The starting design is a 122-residue nanobody set against the UPF0235 protein LBJ_1240 from Leptospira borgpetersenii serovar Hardjo-bovis.

Target sequence: MKFTVRVKPNSKKIFFRKEEDGSVTIAVREPALEGKANEAVIETISREMKIPKRKIRIVSGEKGKKKTIEIDP

Starting nanobody: QVQLQESGGGLVQAGGSLRLSCAKSGRTSRVSAMGWFRQAPGKEREFVAAINLLFGITNYADSVKGRFTILRDKGMNTAYLQMNSLEPEDTAVYYCAATLLLSVREEAFDFWGQGTQVTVSS

The predicted pose of the binder on its target:
């Protein structure tokens, strides 16, 4: 399945929530550096939803704060 | 503002089955996940199962995987825990929990039921 997240980097609070407009926000401690933020997003989804990391990919938006995530069945 | 009521607990012989129900009421439209936790006497409360209501993703503790199934009804006001092949080690108070977050970690769950006793005799 696919969904889009807005990434909030450099956050003191780590959270993963759905907003009223249907968008999903993920807040991570890591800075906005492309590689670090992408890894933090995958790790956060894996930990918070209890999904193995191998099932989680960023399929678009690797450079930006708006990323599309795919989770395997 | 979210209230949870468990039902369906009781005494069952090893190898038997029970279905727990958890009805949510109040301001439930923002509930994003529901879960089941359990606590045996003298032990810490532990995760059993959860369902993410947005994506339909289910998670199970290793100790119950293949035996327990978390389900939800069409209206998503009730979650169920179908417990098959019960063992004495499953004896515990079972708690329903709900969260407004997409997380299924125990710390994310803000609303808790009062618990229902499940006792599995050998």
């Amino acid at each position: 399945m696919k969904f889009t997240v807005r990434v909030k980097p450099n956050s003191k609070k780590i959270f993963f929530r759905k907003e009223e407009d249907g968008s999903v926000t993920i807040a991570v401690r890591e800075p906005a550096l492309e590689g670090k933020a992408n890894e933090a997003v995958i790790e956060t989804i894996s930990r918070e939803m209890k999904i193995p990391k191998r099932k989680i990919r960023i399929v678009s938006g690797e450079k930006g704060k708006k990323k599309t995530i795919e989770i395997d069945p | 503002q979210v209230q949870l009521q468990e039902s369906g607990g009781g005494l069952v012989q090893a190898g038997g089955s029970l279905r727990l129900s958890c009805a949510k009421s109040g301001r439930t439209s923002r509930v994003s996940a529901m879960g089941w936790f359990r606590q045996a006497p003298g032990k810490e409360r532990e995760f059993v199962a959860a369902i993410n209501l947005l994506f339909g993703i289910t998670n199970y503790a290793d100790s119950v995987k293949g035996r327990f199934t978390i389900l939800r009804d069409k209206g998503m006001n009730t979650a169920y825990l179908q417990m098959n092949s019960l063992e004495p080690e499953d004896t515990a108070v079972y708690y329903c929990a709900a969260t407004l977050l997409l997380s299924v970690r125990e710390e994310a769950f803000d609303f808790w039921g009062q618990g229902t006793q499940v006792t599995v005799s050998s």

Numbering runs sequentially along each chain, with no antibody scheme applied. In the nanobody's CDR2, L54 rests on target K18, while F55, I57 and N59 cover target M1, F3 and M49 through I51. CDR3 spans a strand and a helix of the target: L102 makes a backbone hydrogen bond with strand residue F16, and S103, V104 and R105 gather around helical E48. All structures and binding outcomes here come from computation, not experiment.

## L102K

If we introduce L102K, we see looser predicted binding. Besides its backbone bond, the leucine lies against target F16, R17, K18 and V24. The lysine variant cannot be placed with confidence, plausibly because it brings a positive charge to a partly greasy site flanked by basic residues.

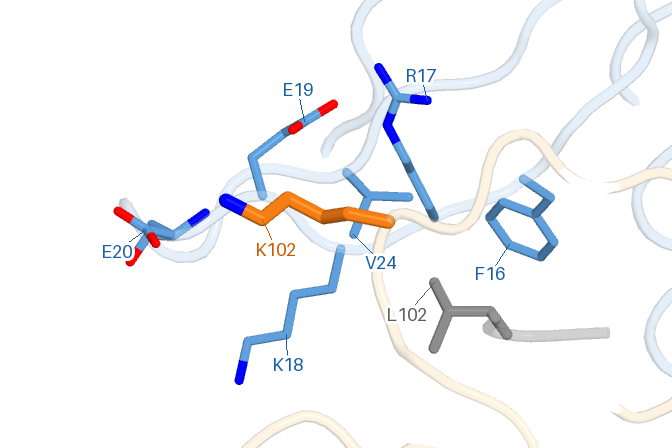
L102K laid onto the parent's pose near target F16, R17, K18 and V24, with the old side chain gray, the new one orange and target residues blue. Throughout, dashed lines are the polar contacts of just the one model drawn; the discussion ignores those that don't recur across predictions.

## F55R

For this binder, F55R is predicted to hinder binding. The phenylalanine sits among target M1, F3 and M49, and with arginine no reliable pose emerges. These nonpolar neighbors probably offer nothing to compensate for burying a charge.

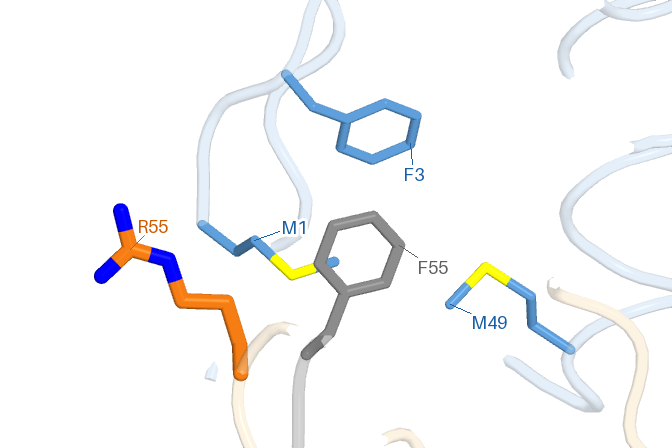
F55R beside target M1, F3 and M49.

## F55W

The computed effect of F55W on binding is favorable. Tryptophan keeps target M1, F3 and M49 and also reaches F16 and V24, although binder N59 stops leaning on target K50. The larger ring appears to fill more of the hydrophobic patch, and this variant becomes the parent sequence.

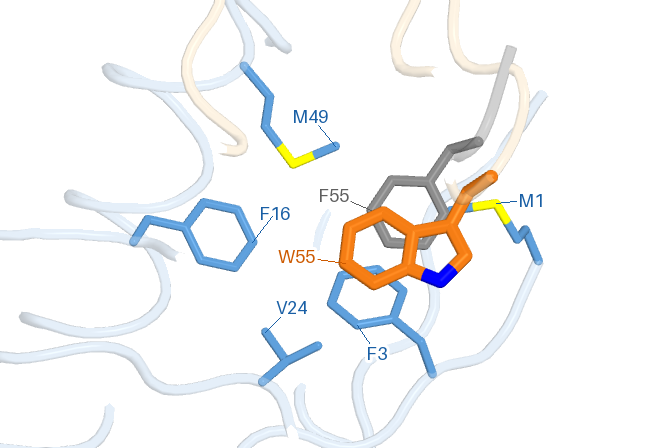
F55W with target M1, F3, F16, V24 and M49.

## L100N

For L100N, the predicted verdict is stabilizing. This CDR3 leucine has no consistent partner on the target, and asparagine only grazes target R17, so the contacts do not explain the gain. N100 joins W55 in the parent sequence.

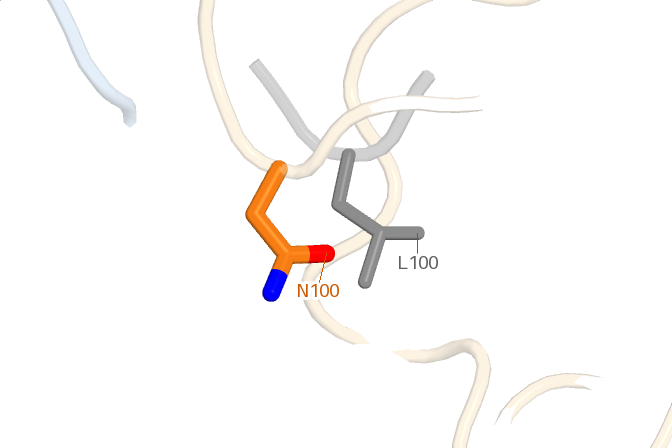
L100N, with no target residue near enough to be drawn.

## R105Y

With R105Y, we expect much looser binding. The arginine forms a salt bridge with target E48 and lies along both E48 and R47, despite sharing the latter's charge. Tyrosine gives no trustworthy pose; it cannot form the bridge, and its rigid ring may fit this helix surface poorly.

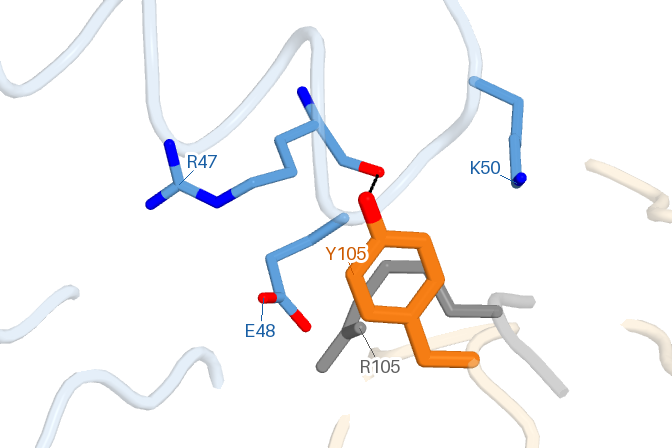
R105Y near target R47, E48 and K50.

## R105I

R105I is about neutral for predicted binding. Isoleucine gives up the salt bridge and the like-charge encounter with target R47, and settles against target E48 and K50, while binder V104 loses K50. Aliphatic packing can apparently stand in for the bridge, but the parent sequence keeps its arginine.

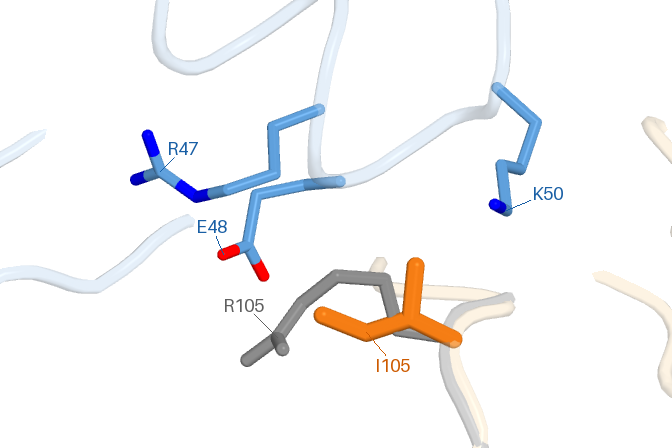
R105I alongside target R47, E48 and K50.

## R105G

The modelled effect of R105G is strongly detrimental. Glycine hardly reaches target E48 and K50, supplying neither arginine's bridge nor isoleucine's packing. Added loop flexibility may compound the loss.

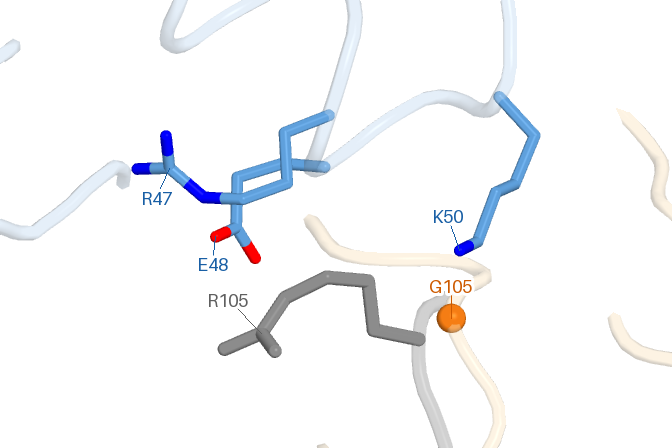
R105G opposite target R47, E48 and K50.

## V104N

V104N comes out as strongly destabilizing in the prediction. Valine hydrogen-bonds to target E48 backbone to backbone and nestles against M49 and K50. Asparagine could in principle keep that bond, so its uncertain pose more likely reflects a polar amide in a spot suited to a nonpolar group.

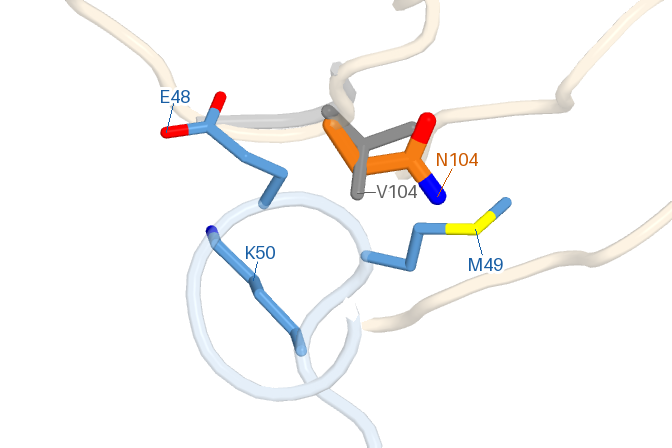
V104N next to target E48, M49 and K50.

## R105S

If we introduce R105S, predicted binding loosens. Serine loses the salt bridge and only brushes target R47, E48 and K50. Binder V104 also loses target K50, and binder R30 comes near the like-charged target R17. As with glycine, the residue seems too small to replace what arginine provides.

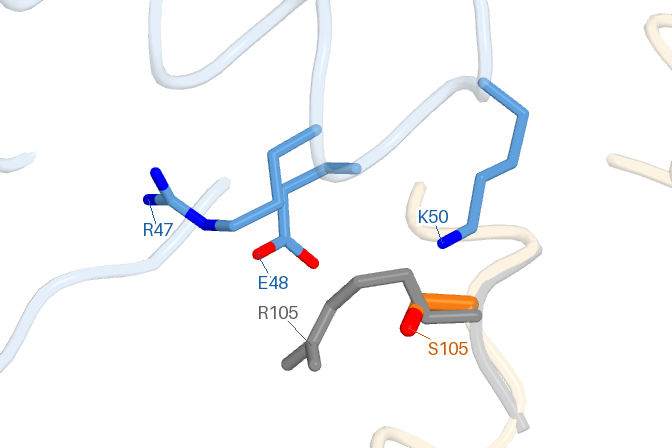
R105S facing target R47, E48 and K50.

## L102F

For this binder, L102F is expected to help binding. Phenylalanine keeps the backbone bond and all of leucine's neighbors, and adds target M49. Binder W55 trades target M1 for V5 and I45, and S29 in CDR1 gains a backbone hydrogen bond to target K18. The ring seems to fill the space between strand and helix better, and F102 enters the parent sequence.

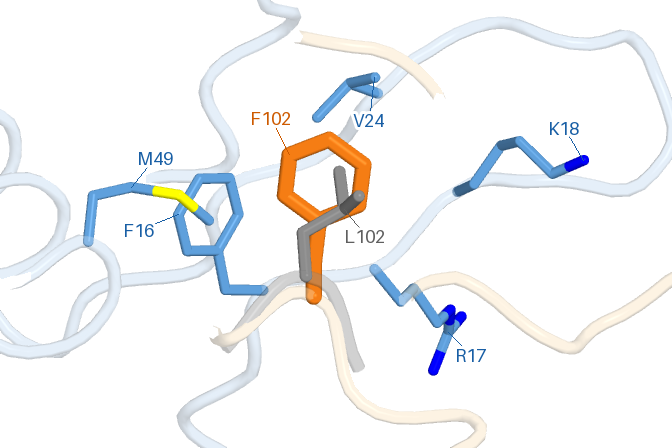
L102F among target F16, R17, K18, V24 and M49.

## R30Y

The effect of R30Y on predicted binding is sharply unfavorable. In the current parent sequence, this CDR1 arginine forms a salt bridge with target E20. Tyrosine merely skims target K18, so the lost charge pair is the likely cost.

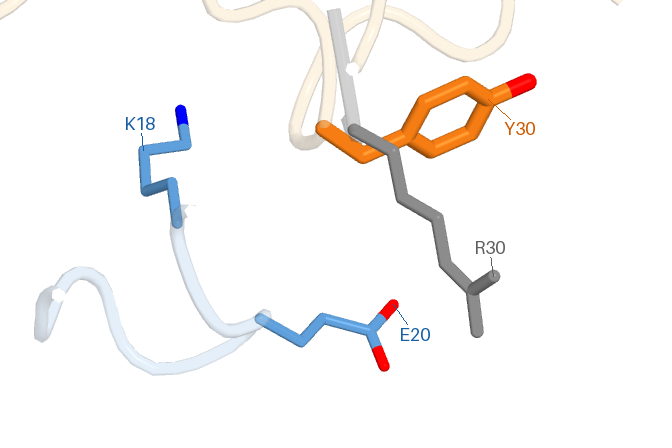
R30Y near target K18 and E20.

## F102H

The computed verdict on F102H is strongly destabilizing. Histidine retains the backbone bond and contact with target F16, R17, V24 and M49, losing only K18. That modest change hardly accounts for the drop, and the likelier cause is a smaller, more polar ring against hydrophobic neighbors.

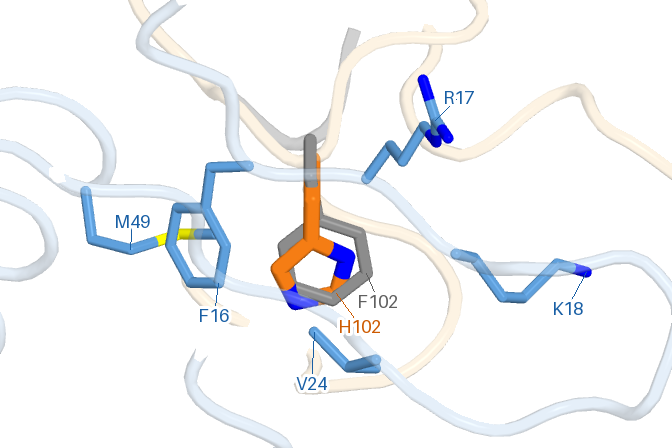
F102H with target F16, R17, K18, V24 and M49.

## N59Q

With N59Q, we see far looser predicted binding. In the current parent sequence, this CDR2 asparagine again rests on target K50. Glutamine offers the same amide one methylene farther out, yet its pose is unresolved. Space may be tight, though the contacts do not establish that.

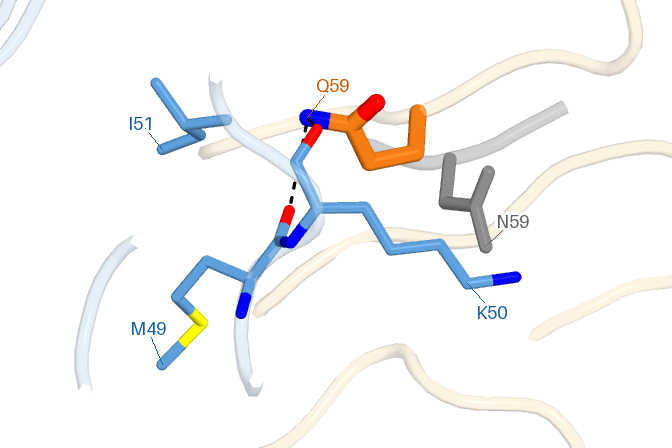
N59Q beside target M49, K50 and I51.

## N52D

N52D greatly hinders modelled binding. Both asparagine and aspartate touch target M49 from CDR2, but with aspartate, binder W55 loses target V5, I45 and I71 and returns to M1. A charge beside the hydrophobic patch may unseat the tryptophan.

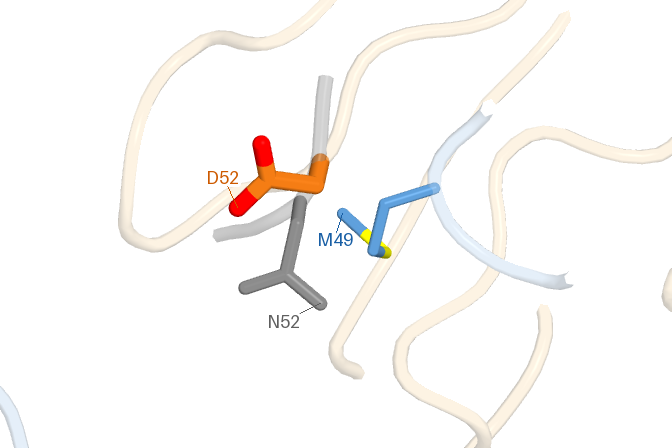
N52D next to target M49.

## S32I

The predicted effect of S32I is severely detrimental. This CDR1 serine makes only glancing contact with target K18, and the isoleucine variant has no dependable pose. So light a contact explains little, though a branched side chain might crowd the neighboring loops.

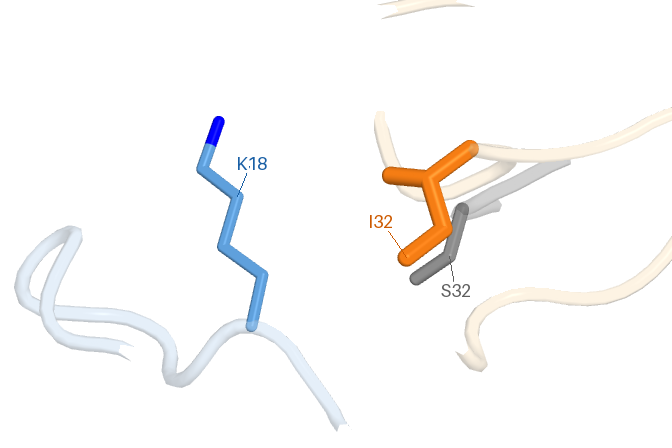
S32I near target K18.

## W55Y

W55Y is computed to be strongly destabilizing. Tryptophan now lies against target F3, V5, F16, I45 and I71, whereas tyrosine reaches just M1 and F3. Aromatic character alone seems insufficient: the single ring covers less surface, and its hydroxyl probably suits the patch poorly.

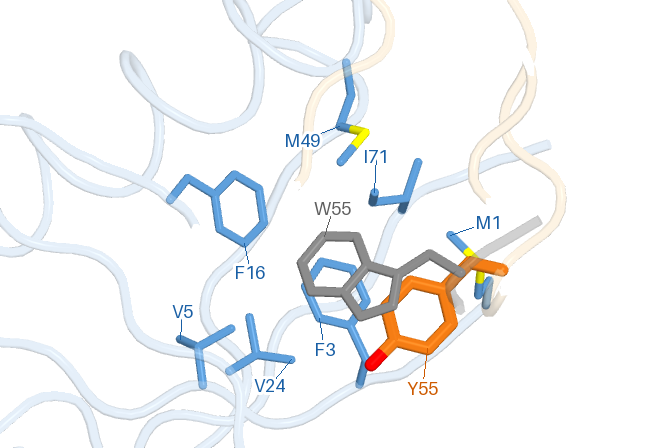
W55Y with target M1, F3, V5, F16, V24, M49 and I71.

## I57R

If we introduce I57R, we expect much weaker binding. The isoleucine sits against target M49 and I51, and the arginine variant cannot be positioned reliably. It probably sacrifices nonpolar packing while bringing a positive charge near target K50.

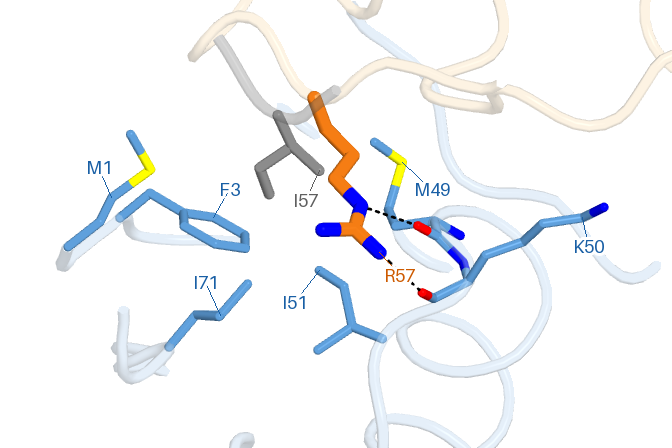
I57R near target M1, F3, M49, K50, I51 and I71.

## The resulting design

The best design overall carries F55W/L100N/L102F. Its predicted binding is far better than that of the start, with moderate confidence in the modelled interface.

Final nanobody: QVQLQESGGGLVQAGGSLRLSCAKSGRTSRVSAMGWFRQAPGKEREFVAAINLLWGITNYADSVKGRFTILRDKGMNTAYLQMNSLEPEDTAVYYCAATNLFSVREEAFDFWGQGTQVTVSS

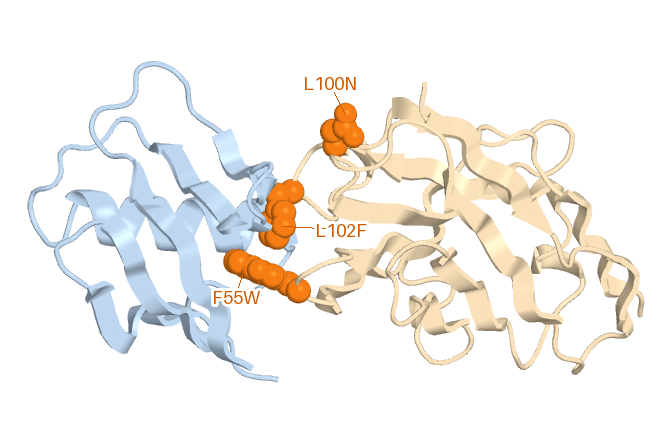
The whole final complex, with the target pale blue, the binder pale orange and the side chains that differ from the start as orange spheres.

## What this target wants

The predictions favor large, nonpolar aromatic side chains on the hydrophobic surface between the target's strands and helix. Binder W55 covers target F3, V5, F16, I45 and I71, while F102 spans target F16 through K18, V24 and M49. Beside them, the aliphatic binder residues I57 and V104 sit against target M49.

Polar contacts hold the edges: backbone bonds from binder F102, V104 and S29 to target F16, E48 and K18 respectively, hydrogen bonds from binder S103 to target E48, and a salt bridge from binder R30 to target E20. Binder position 105 does about equally well with arginine bridging to E48 or isoleucine packing there, and poorly with glycine, serine or tyrosine. Asparagine is preferred to leucine at 100, for unclear reasons.

The predictions argue against charge at binder positions 52, 55, 57 and 102, against more polar replacements at 55, 102 and 104, and against giving up R30. Even the lightly engaged S32 and N59 fare better than the larger residues tried in their place.